# Fitting a nanobody to the strands of holo-[acyl-carrier-protein] synthase

How does a binder grip a surface that mixes oily side chains with polar and charged ones? It must cover the former without stripping water from the latter and leaving them unpartnered. That is the problem at this site, made mostly of β-strands, on holo-[acyl-carrier-protein] synthase from an unclassified Candidatus Arthromitus.

The target sequence, possibly one domain of the protein: MIIGIGCDILEICRVESLLEYKGFLNKYFTDNEIYMFNTQKNKKKYVNKIASNLCVKEAFFKSISSSHKLKNFKFKDVEVLRYEDGRPYLNLLNGLKQLNNNVSITISNERDYVVSFIILEN

The starting binder, a 118-residue nanobody: EVQLQESGGGLVQAGGSLRLSCAASGSTSRIVLMGWYRQAPGKQREVVAVIISNGNANYVDSVKGRFTISRDNAKNTVYLQMNSLKPEDTAVYYCNVILLRRGLVAEWGKGTLVTVSS

Predicted structure:
Amino acid sequence: MIIGIGCDILEICRVESLLEYKGFLNKYFTDNEIYMFNTQKNKKKYVNKIASNLCVKEAFFKSISSSHKLKNFKFKDVEVLRYEDGRPYLNLLNGLKQLNNNVSITISNERDYVVSFIILEN
Amino acid sequence: EVQLQESGGGLVQAGGSLRLSCAASGSTSRIVLMGWYRQAPGKQREVVAVIISNGNANYVDSVKGRFTISRDNAKNTVYLQMNSLKPEDTAVYYCNVILLRRGLVAEWGKGTLVTVSS
């Protein structure tokens, strides 16, 4: 049973602008995510990975927006990682751990945009 | 197997309007996202708009206020109303659906050409 669905489109160049602000990464991403970003081979891949993770987090929070407690969670409560084959997955932290759902994610990186889509199922 | 049938493309003058349609047929259960992408000559494909099964729509900034995506769930059809068309909107427009099977599966249409003359 689908209990949540969310989608987001994010312009990649917004991330380049946000990176100019001190503390942006630590506010929105976990240490594990930041480590993953820092393993990217070049700046383009670095920026794209950050944009992808941010876009997925936006889609995730849209997918639970009908839940009563959206305001009480931070972007760092959702960790977006990759399996060895590149597929994305979520690690839900803190109060979000109580969500015991199957999560399906797609990410499409376009020239200028990231598109992300999330389904939560029982 | 899902088949996508696009229609509504054509030639229009700048400032005009077109309405694209894409009907999904075949094994259409659990279509959870429908969308429109476009590819201009010599450029990479880009997203235009997507709409998810709860009715929420997302648009790229360049089309906000001008384009409207909608879906008719009974007909498994997605539409793109394109108003205030500009020459830079000229592209082949592709329909896209995502289905929930044991995971997420994407299917693509063949595309319909939109030409906006100045």

Every structure here is computed, and the effect of each substitution is inferred from prediction rather than measured. Numbering is sequential along each chain and follows no antibody scheme. Each candidate is compared with the parent sequence, the best design so far.

## 1. Val50 to Gly

In the binder's CDR2, Val50 only grazes the target's Cys7 and Ile9. What does Val50 to Gly do?

Computed binding goes down sharply, and the model cannot place the binder reliably. Such light contacts hardly explain this; valine may support the binder's own strand, which glycine would loosen.

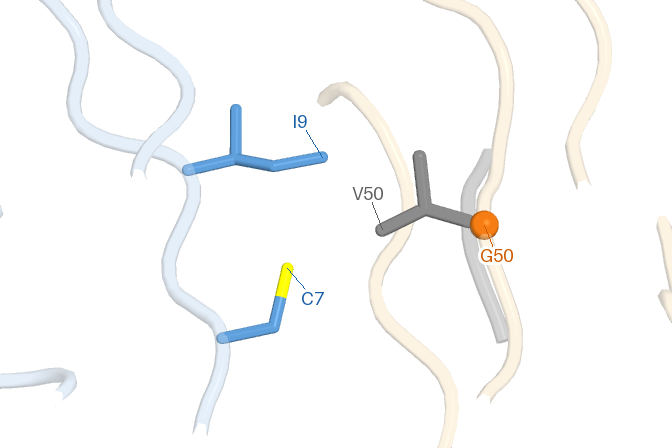
Val50 to Gly, overlaid on the parent's pose near Cys7 and Ile9, with the old side chain gray, the new orange and target residues blue. The close-ups each come from a single predicted structure, whose polar contacts are dashed; a bond that most other predictions lack is treated as absent in the text.

## 2. Tyr59 to Asn, Leu104 to Phe

The binder's Tyr59 brushes the target's Ile9, while Leu104 in CDR3 lies against the target's Ser104, Ile105, Thr106 and Phe117. How do Tyr59 to Asn and Leu104 to Phe fare together?

There is a large drop in computed binding. Asn59 makes no lasting contact. Phe104 adds the target's Ile119, but the binder's Ile98 and Leu100 lose Phe117 and Glu121, respectively. The ring may displace its neighbors, though either substitution could be responsible.

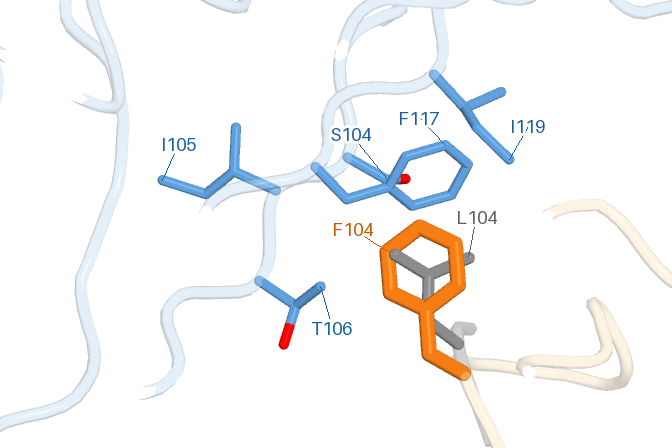
Leu104 to Phe beside the target's Ser104, Ile105, Thr106, Phe117 and Ile119.

## 3. Leu104 to Pro

What about Leu104 to Pro alone, in that same CDR3 position over the target's Ser104 to Thr106 and Phe117?

Down goes computed binding, by a wide margin, with no trustworthy pose. Proline lacks leucine's reach and restricts the backbone, and either could unseat the loop.

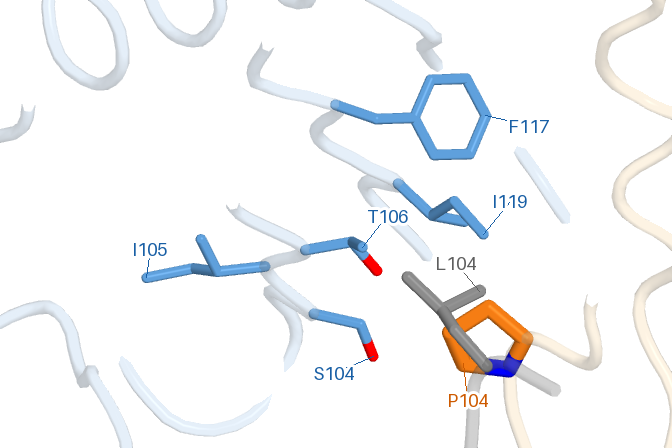
Leu104 to Pro with the target's Ser104, Ile105, Thr106, Phe117 and Ile119.

## 4. Ser53 to Gly, Leu100 to Phe

Ser53 in CDR2 skims the target's Ile5, and Leu100 in CDR3 meets its Ile2, Ile119 and Glu121. What follows from Ser53 to Gly with Leu100 to Phe?

Computed binding goes far down, and the binder's placement becomes uncertain. A looser CDR2 or a crowded CDR3 could each account for it.

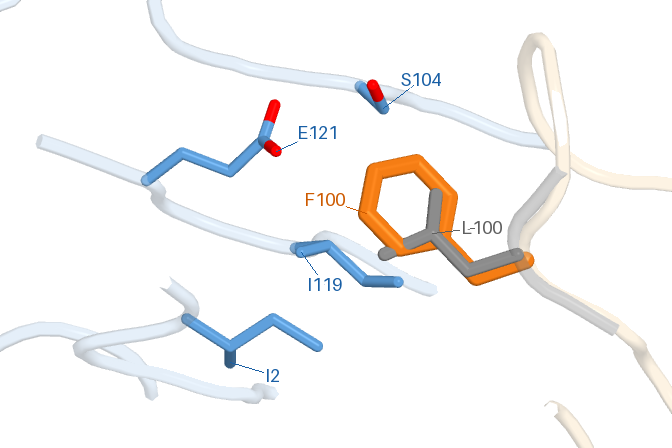
Leu100 to Phe near the target's Ile2, Ser104, Ile119 and Glu121.

## 5. Asn54 to Thr, Ile98 to Pro

The binder's Asn54 rests on the target's Ile5, and its Ile98 on Phe117. What is the effect of Asn54 to Thr plus Ile98 to Pro?

The pair sends computed binding steeply down and yields no dependable structure. Proline cannot donate a backbone hydrogen bond and may distort the base of CDR3, but threonine's share is unknown.

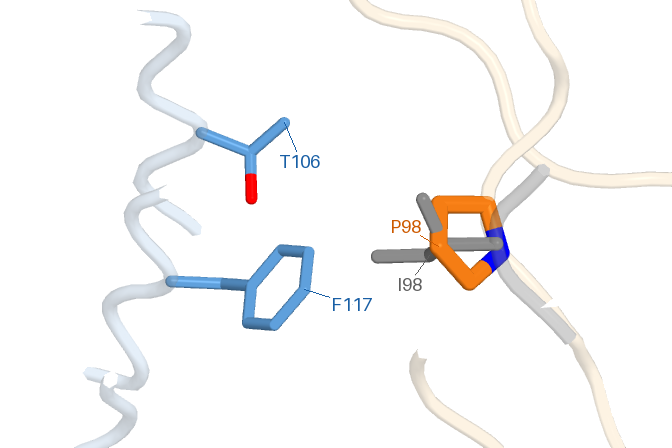
Ile98 to Pro, overlaid on the parent's pose near the target's Thr106 and Phe117.

## 6. Ser53 to Phe, Asn58 to Met

In CDR2, Ser53 just reaches the target's Ile5, and Asn58 sits against its Ile9. Where do Ser53 to Phe and Asn58 to Met lead?

Computed binding goes up, and this becomes the parent sequence. Phe53 covers the target's Ile2 and Ile5, while Met58 stretches along Cys7, Asp8 and Ile9. The binder's Arg45 also gains a salt bridge to Glu110 and a backbone hydrogen bond with Arg111, though its Ile98 loses Phe117. Burying more oily surface probably helps, but the credit cannot be divided.

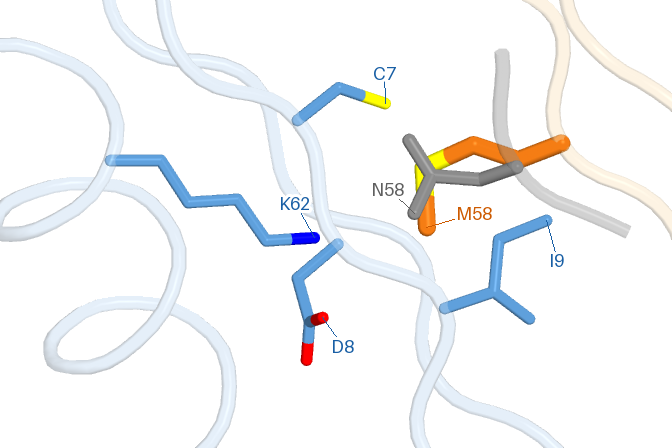
Asn58 to Met alongside the target's Cys7, Asp8, Ile9 and Lys62.

## 7. Leu104 to Ala

The binder's Leu104 now touches the target's Ile119 as well as Ser104 to Thr106 and Phe117. How does Leu104 to Ala compare?

Computed binding goes down heavily, leaving no credible pose. Alanine imposes none of proline's constraints, so leucine's nonpolar bulk itself seems to matter.

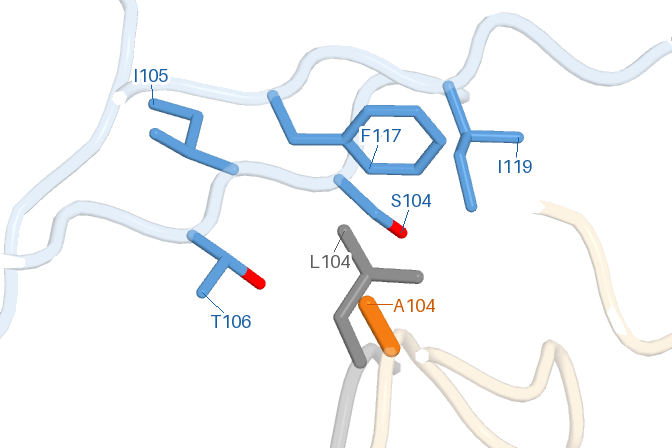
Leu104 to Ala facing the target's Ser104, Ile105, Thr106, Phe117 and Ile119.

## 8. Arg30 to Ser, Leu100 to Pro

Arg30 in CDR1 forms a salt bridge with the target's Glu121, and the binder's Leu100 contacts Ile2 and that same glutamate. What comes of Arg30 to Ser and Leu100 to Pro?

The result is much lower computed binding. Ser30 has no stable partner, and Pro100 only grazes the target's Ile119. Losing the charge pair, the nonpolar cover or both probably frees this edge of the interface.

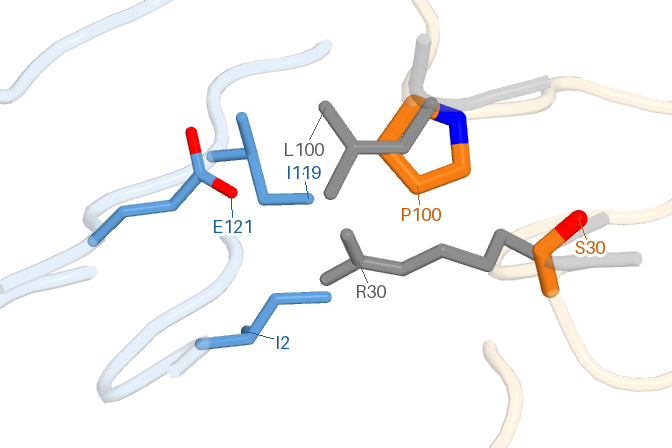
Arg30 to Ser and Leu100 to Pro near the target's Ile2, Ile119 and Glu121.

## 9. Ile52 to Tyr

Ile52 in CDR2 nestles among the target's Ile5, Cys7 and Phe117. What happens with Ile52 to Tyr?

Computed binding takes a large step down. Tyr52 keeps all three partners and even hydrogen-bonds to the backbone of Cys7. However, the binder's Val47 loses Glu110, and its Glu46 nears the like-charged Asp112, so the ring may shift the whole binder.

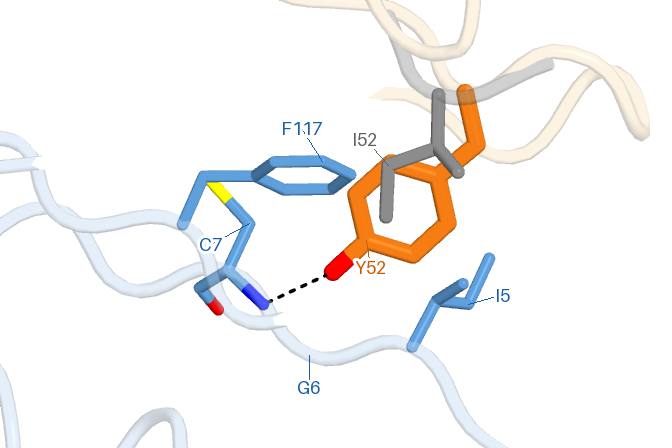
Ile52 to Tyr among the target's Ile5, Gly6, Cys7 and Phe117.

## 10. Val32 to Phe

Val32 in CDR1 leans on the target's Phe117 and Ile119. How does the interface respond to Val32 to Phe?

Computed binding goes down a long way. Phe32 reaches the target's Ile2, but the binder's Phe53 and Leu100 both lose it. The ring appears to take space its neighbors were already using.

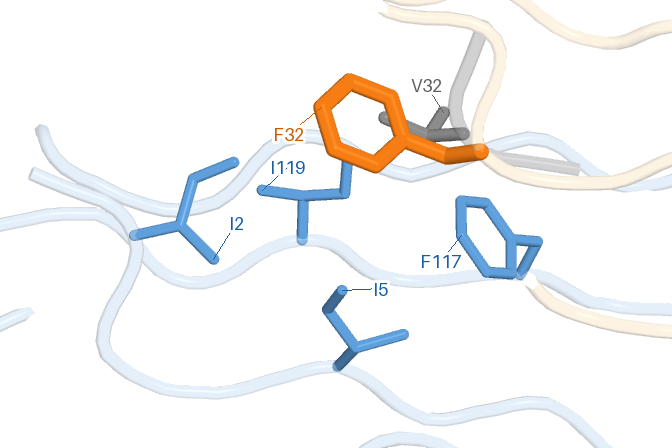
Val32 to Phe by the target's Ile2, Ile5, Phe117 and Ile119.

## 11. Phe53 to Trp

The binder's Phe53 spans the target's Ile2 and Ile5. What does Phe53 to Trp bring?

It brings computed binding down. Trp53 keeps Ile5 but loses Ile2, suggesting that the larger ring fits less well. A new hydrogen bond from the binder's Asp61 backbone to the target's Tyr113 does not compensate.

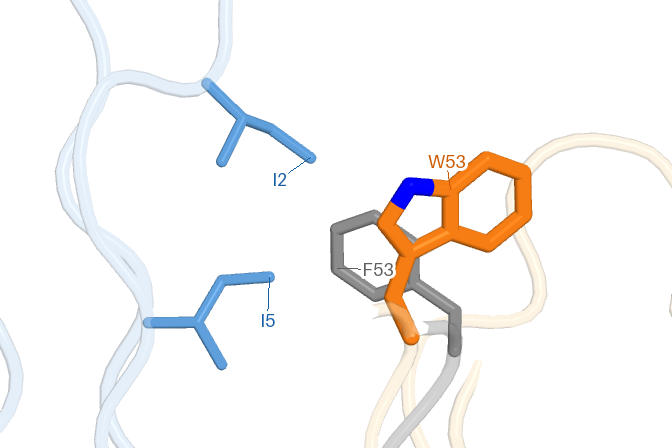
Phe53 to Trp next to the target's Ile2 and Ile5.

## 12. Phe53 to Leu

And what of Phe53 to Leu, at the same spot over the target's Ile2 and Ile5?

Up goes computed binding, making this the new parent sequence. Leu53 touches both isoleucines only lightly, but the binder's Ile98 regains Phe117 and its Asp61 backbone bonds to Tyr113. Since tryptophan gains that bond too, the likelier explanation is that a smaller side chain lets the surrounding interface settle.

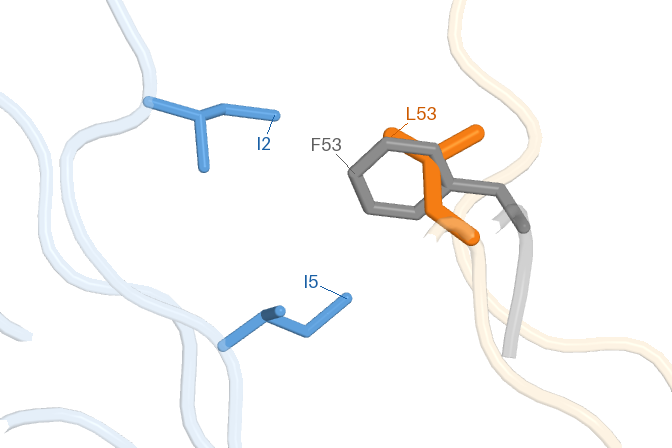
Phe53 to Leu next to the target's Ile2 and Ile5.

## 13. Gly103 to Leu

Gly103 in CDR3 makes glancing contact with the target's Ser104. What difference does Gly103 to Leu make?

Computed binding goes down. Leu103 finds no consistent target partner, so it buries little and may hinder a turn that glycine permits.

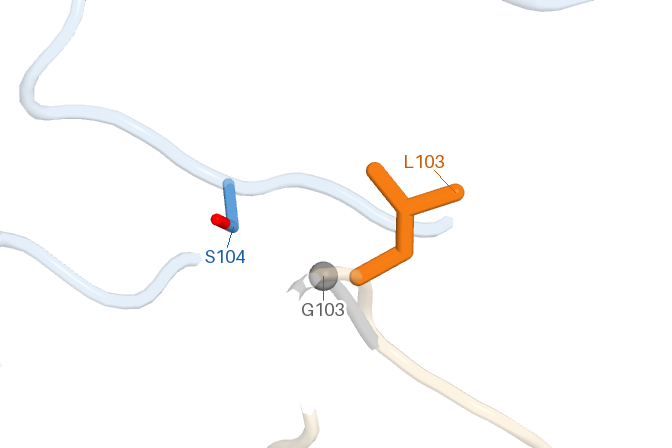
Gly103 to Leu near the target's Ser104.

## 14. Ile52 to Ala, Met58 to Ile

The binder's Ile52 meets the target's Ile5, Cys7 and Phe117, while Met58 lines Cys7, Asp8 and Ile9. How do Ile52 to Ala and Met58 to Ile perform?

Together they drive computed binding far down. Ile58 retains methionine's partners, whereas Ala52 scarcely reaches Ile5 and Phe117. A gap at position 52 is the likelier cause, though it is not isolated.

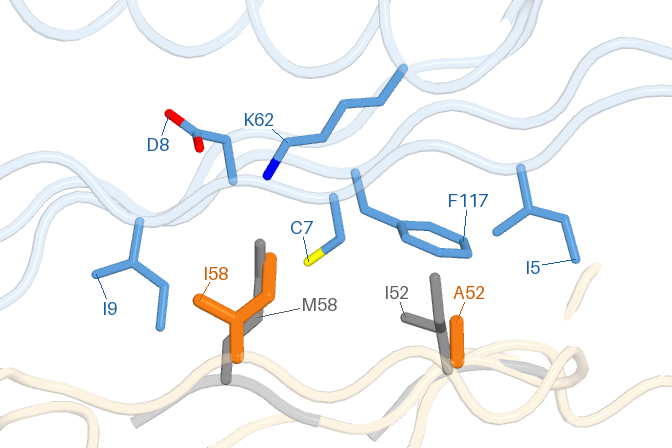
Ile52 to Ala and Met58 to Ile with the target's Ile5, Cys7, Asp8, Ile9, Lys62 and Phe117.

## 15. Ile52 to Leu, Leu104 to Val

The binder's Ile52 and Leu104 both contact the target's Phe117, the first also meeting Ile5 and Cys7, the second Ser104 to Thr106. What results from Ile52 to Leu with Leu104 to Val?

Computed binding goes down drastically, and no pose is convincing. Both positions stay aliphatic, so branching or length probably matters at one or both.

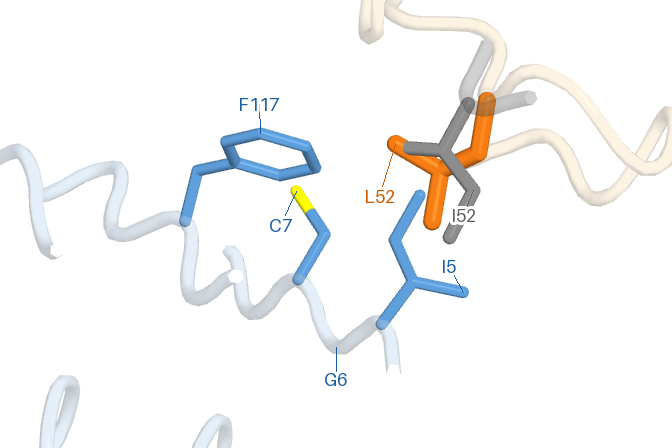
Ile52 to Leu, overlaid on the parent's pose among the target's Ile5, Gly6, Cys7 and Phe117.

## 16. Ile52 to Tyr

With Leu53 beside it, the binder's Ile52 still contacts the target's Ile5, Cys7 and Phe117. How does Ile52 to Tyr behave in this setting?

Again computed binding goes sharply down. Tyr52 bonds to the Cys7 backbone but loses Phe117, and the binder's Asn54 leaves Ile5. The hydrogen bond apparently cannot offset a poorer fit.

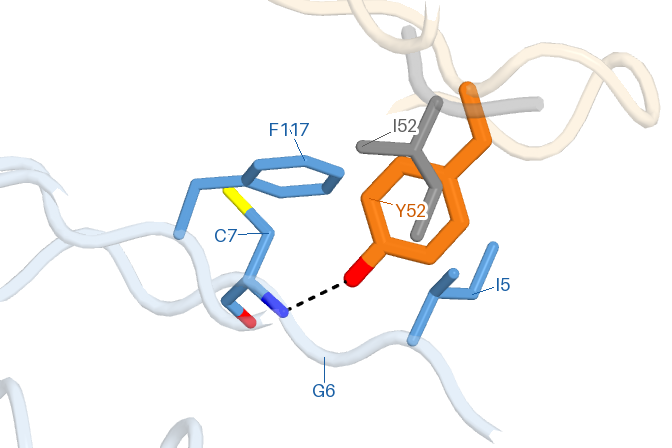
Ile52 to Tyr amid the target's Ile5, Gly6, Cys7 and Phe117.

## 17. Leu33 to Ile

Leu33 in CDR1 sits on the target's Phe117. What is the outcome of Leu33 to Ile?

Computed binding holds about level, and the parent sequence stays. Ile33 adds the target's Ile5, and the binder's Val50 gains Cys7 and Phe117, but its Ile52 loses both and Val32 loses Phe117. The exchanges seem to cancel.

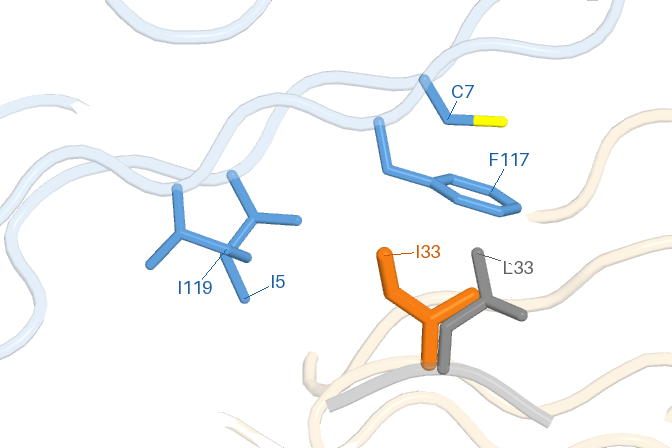
Leu33 to Ile near the target's Ile5, Cys7, Phe117 and Ile119.

## What this target wants

The best design is candidate 12, carrying Ser53 to Leu and Asn58 to Met: EVQLQESGGGLVQAGGSLRLSCAASGSTSRIVLMGWYRQAPGKQREVVAVIILNGNAMYVDSVKGRFTISRDNAKNTVYLQMNSLKPEDTAVYYCNVILLRRGLVAEWGKGTLVTVSS

Its computed binding is far above the starting design's, and its interface is predicted with confidence.

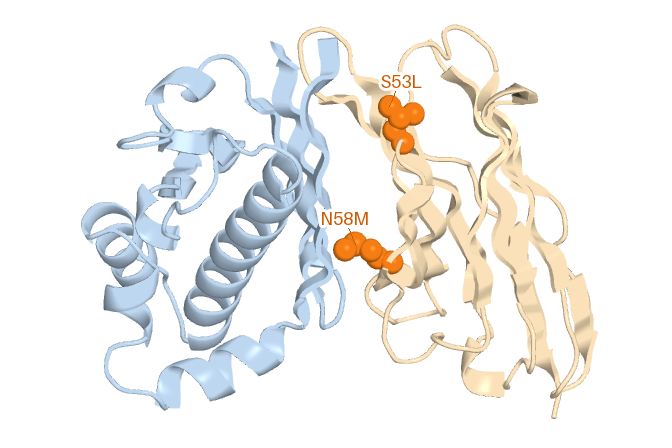
The final complex, with the target pale blue, the binder pale orange and side chains that differ from the start as orange spheres.

The predictions favor closely fitted, medium-sized nonpolar side chains over the target's Ile2, Ile5, Cys7, Ile9, Phe117 and Ile119. On the binder, that means keeping Val32, Val50, Ile52 and Leu104, with leucine or isoleucine at 33. Leucine is preferred to aromatic rings at 53, and glycine to leucine at 103. Met58, Ile98 and Leu100 also cover this surface, though they are tested only in paired substitutions.

At the rim, the modelled complex pairs opposite charges: the binder's Arg30 with the target's Glu121, Arg45 with Glu110, and Glu46 with Arg111. None of these pairs is tested alone.

The predictions argue against large rings at binder positions 32 and 52, against stripping back the side chains at 50 and 104, and, less cleanly, against proline in CDR3. They also discourage chasing an extra contact or hydrogen bond that displaces neighboring side chains.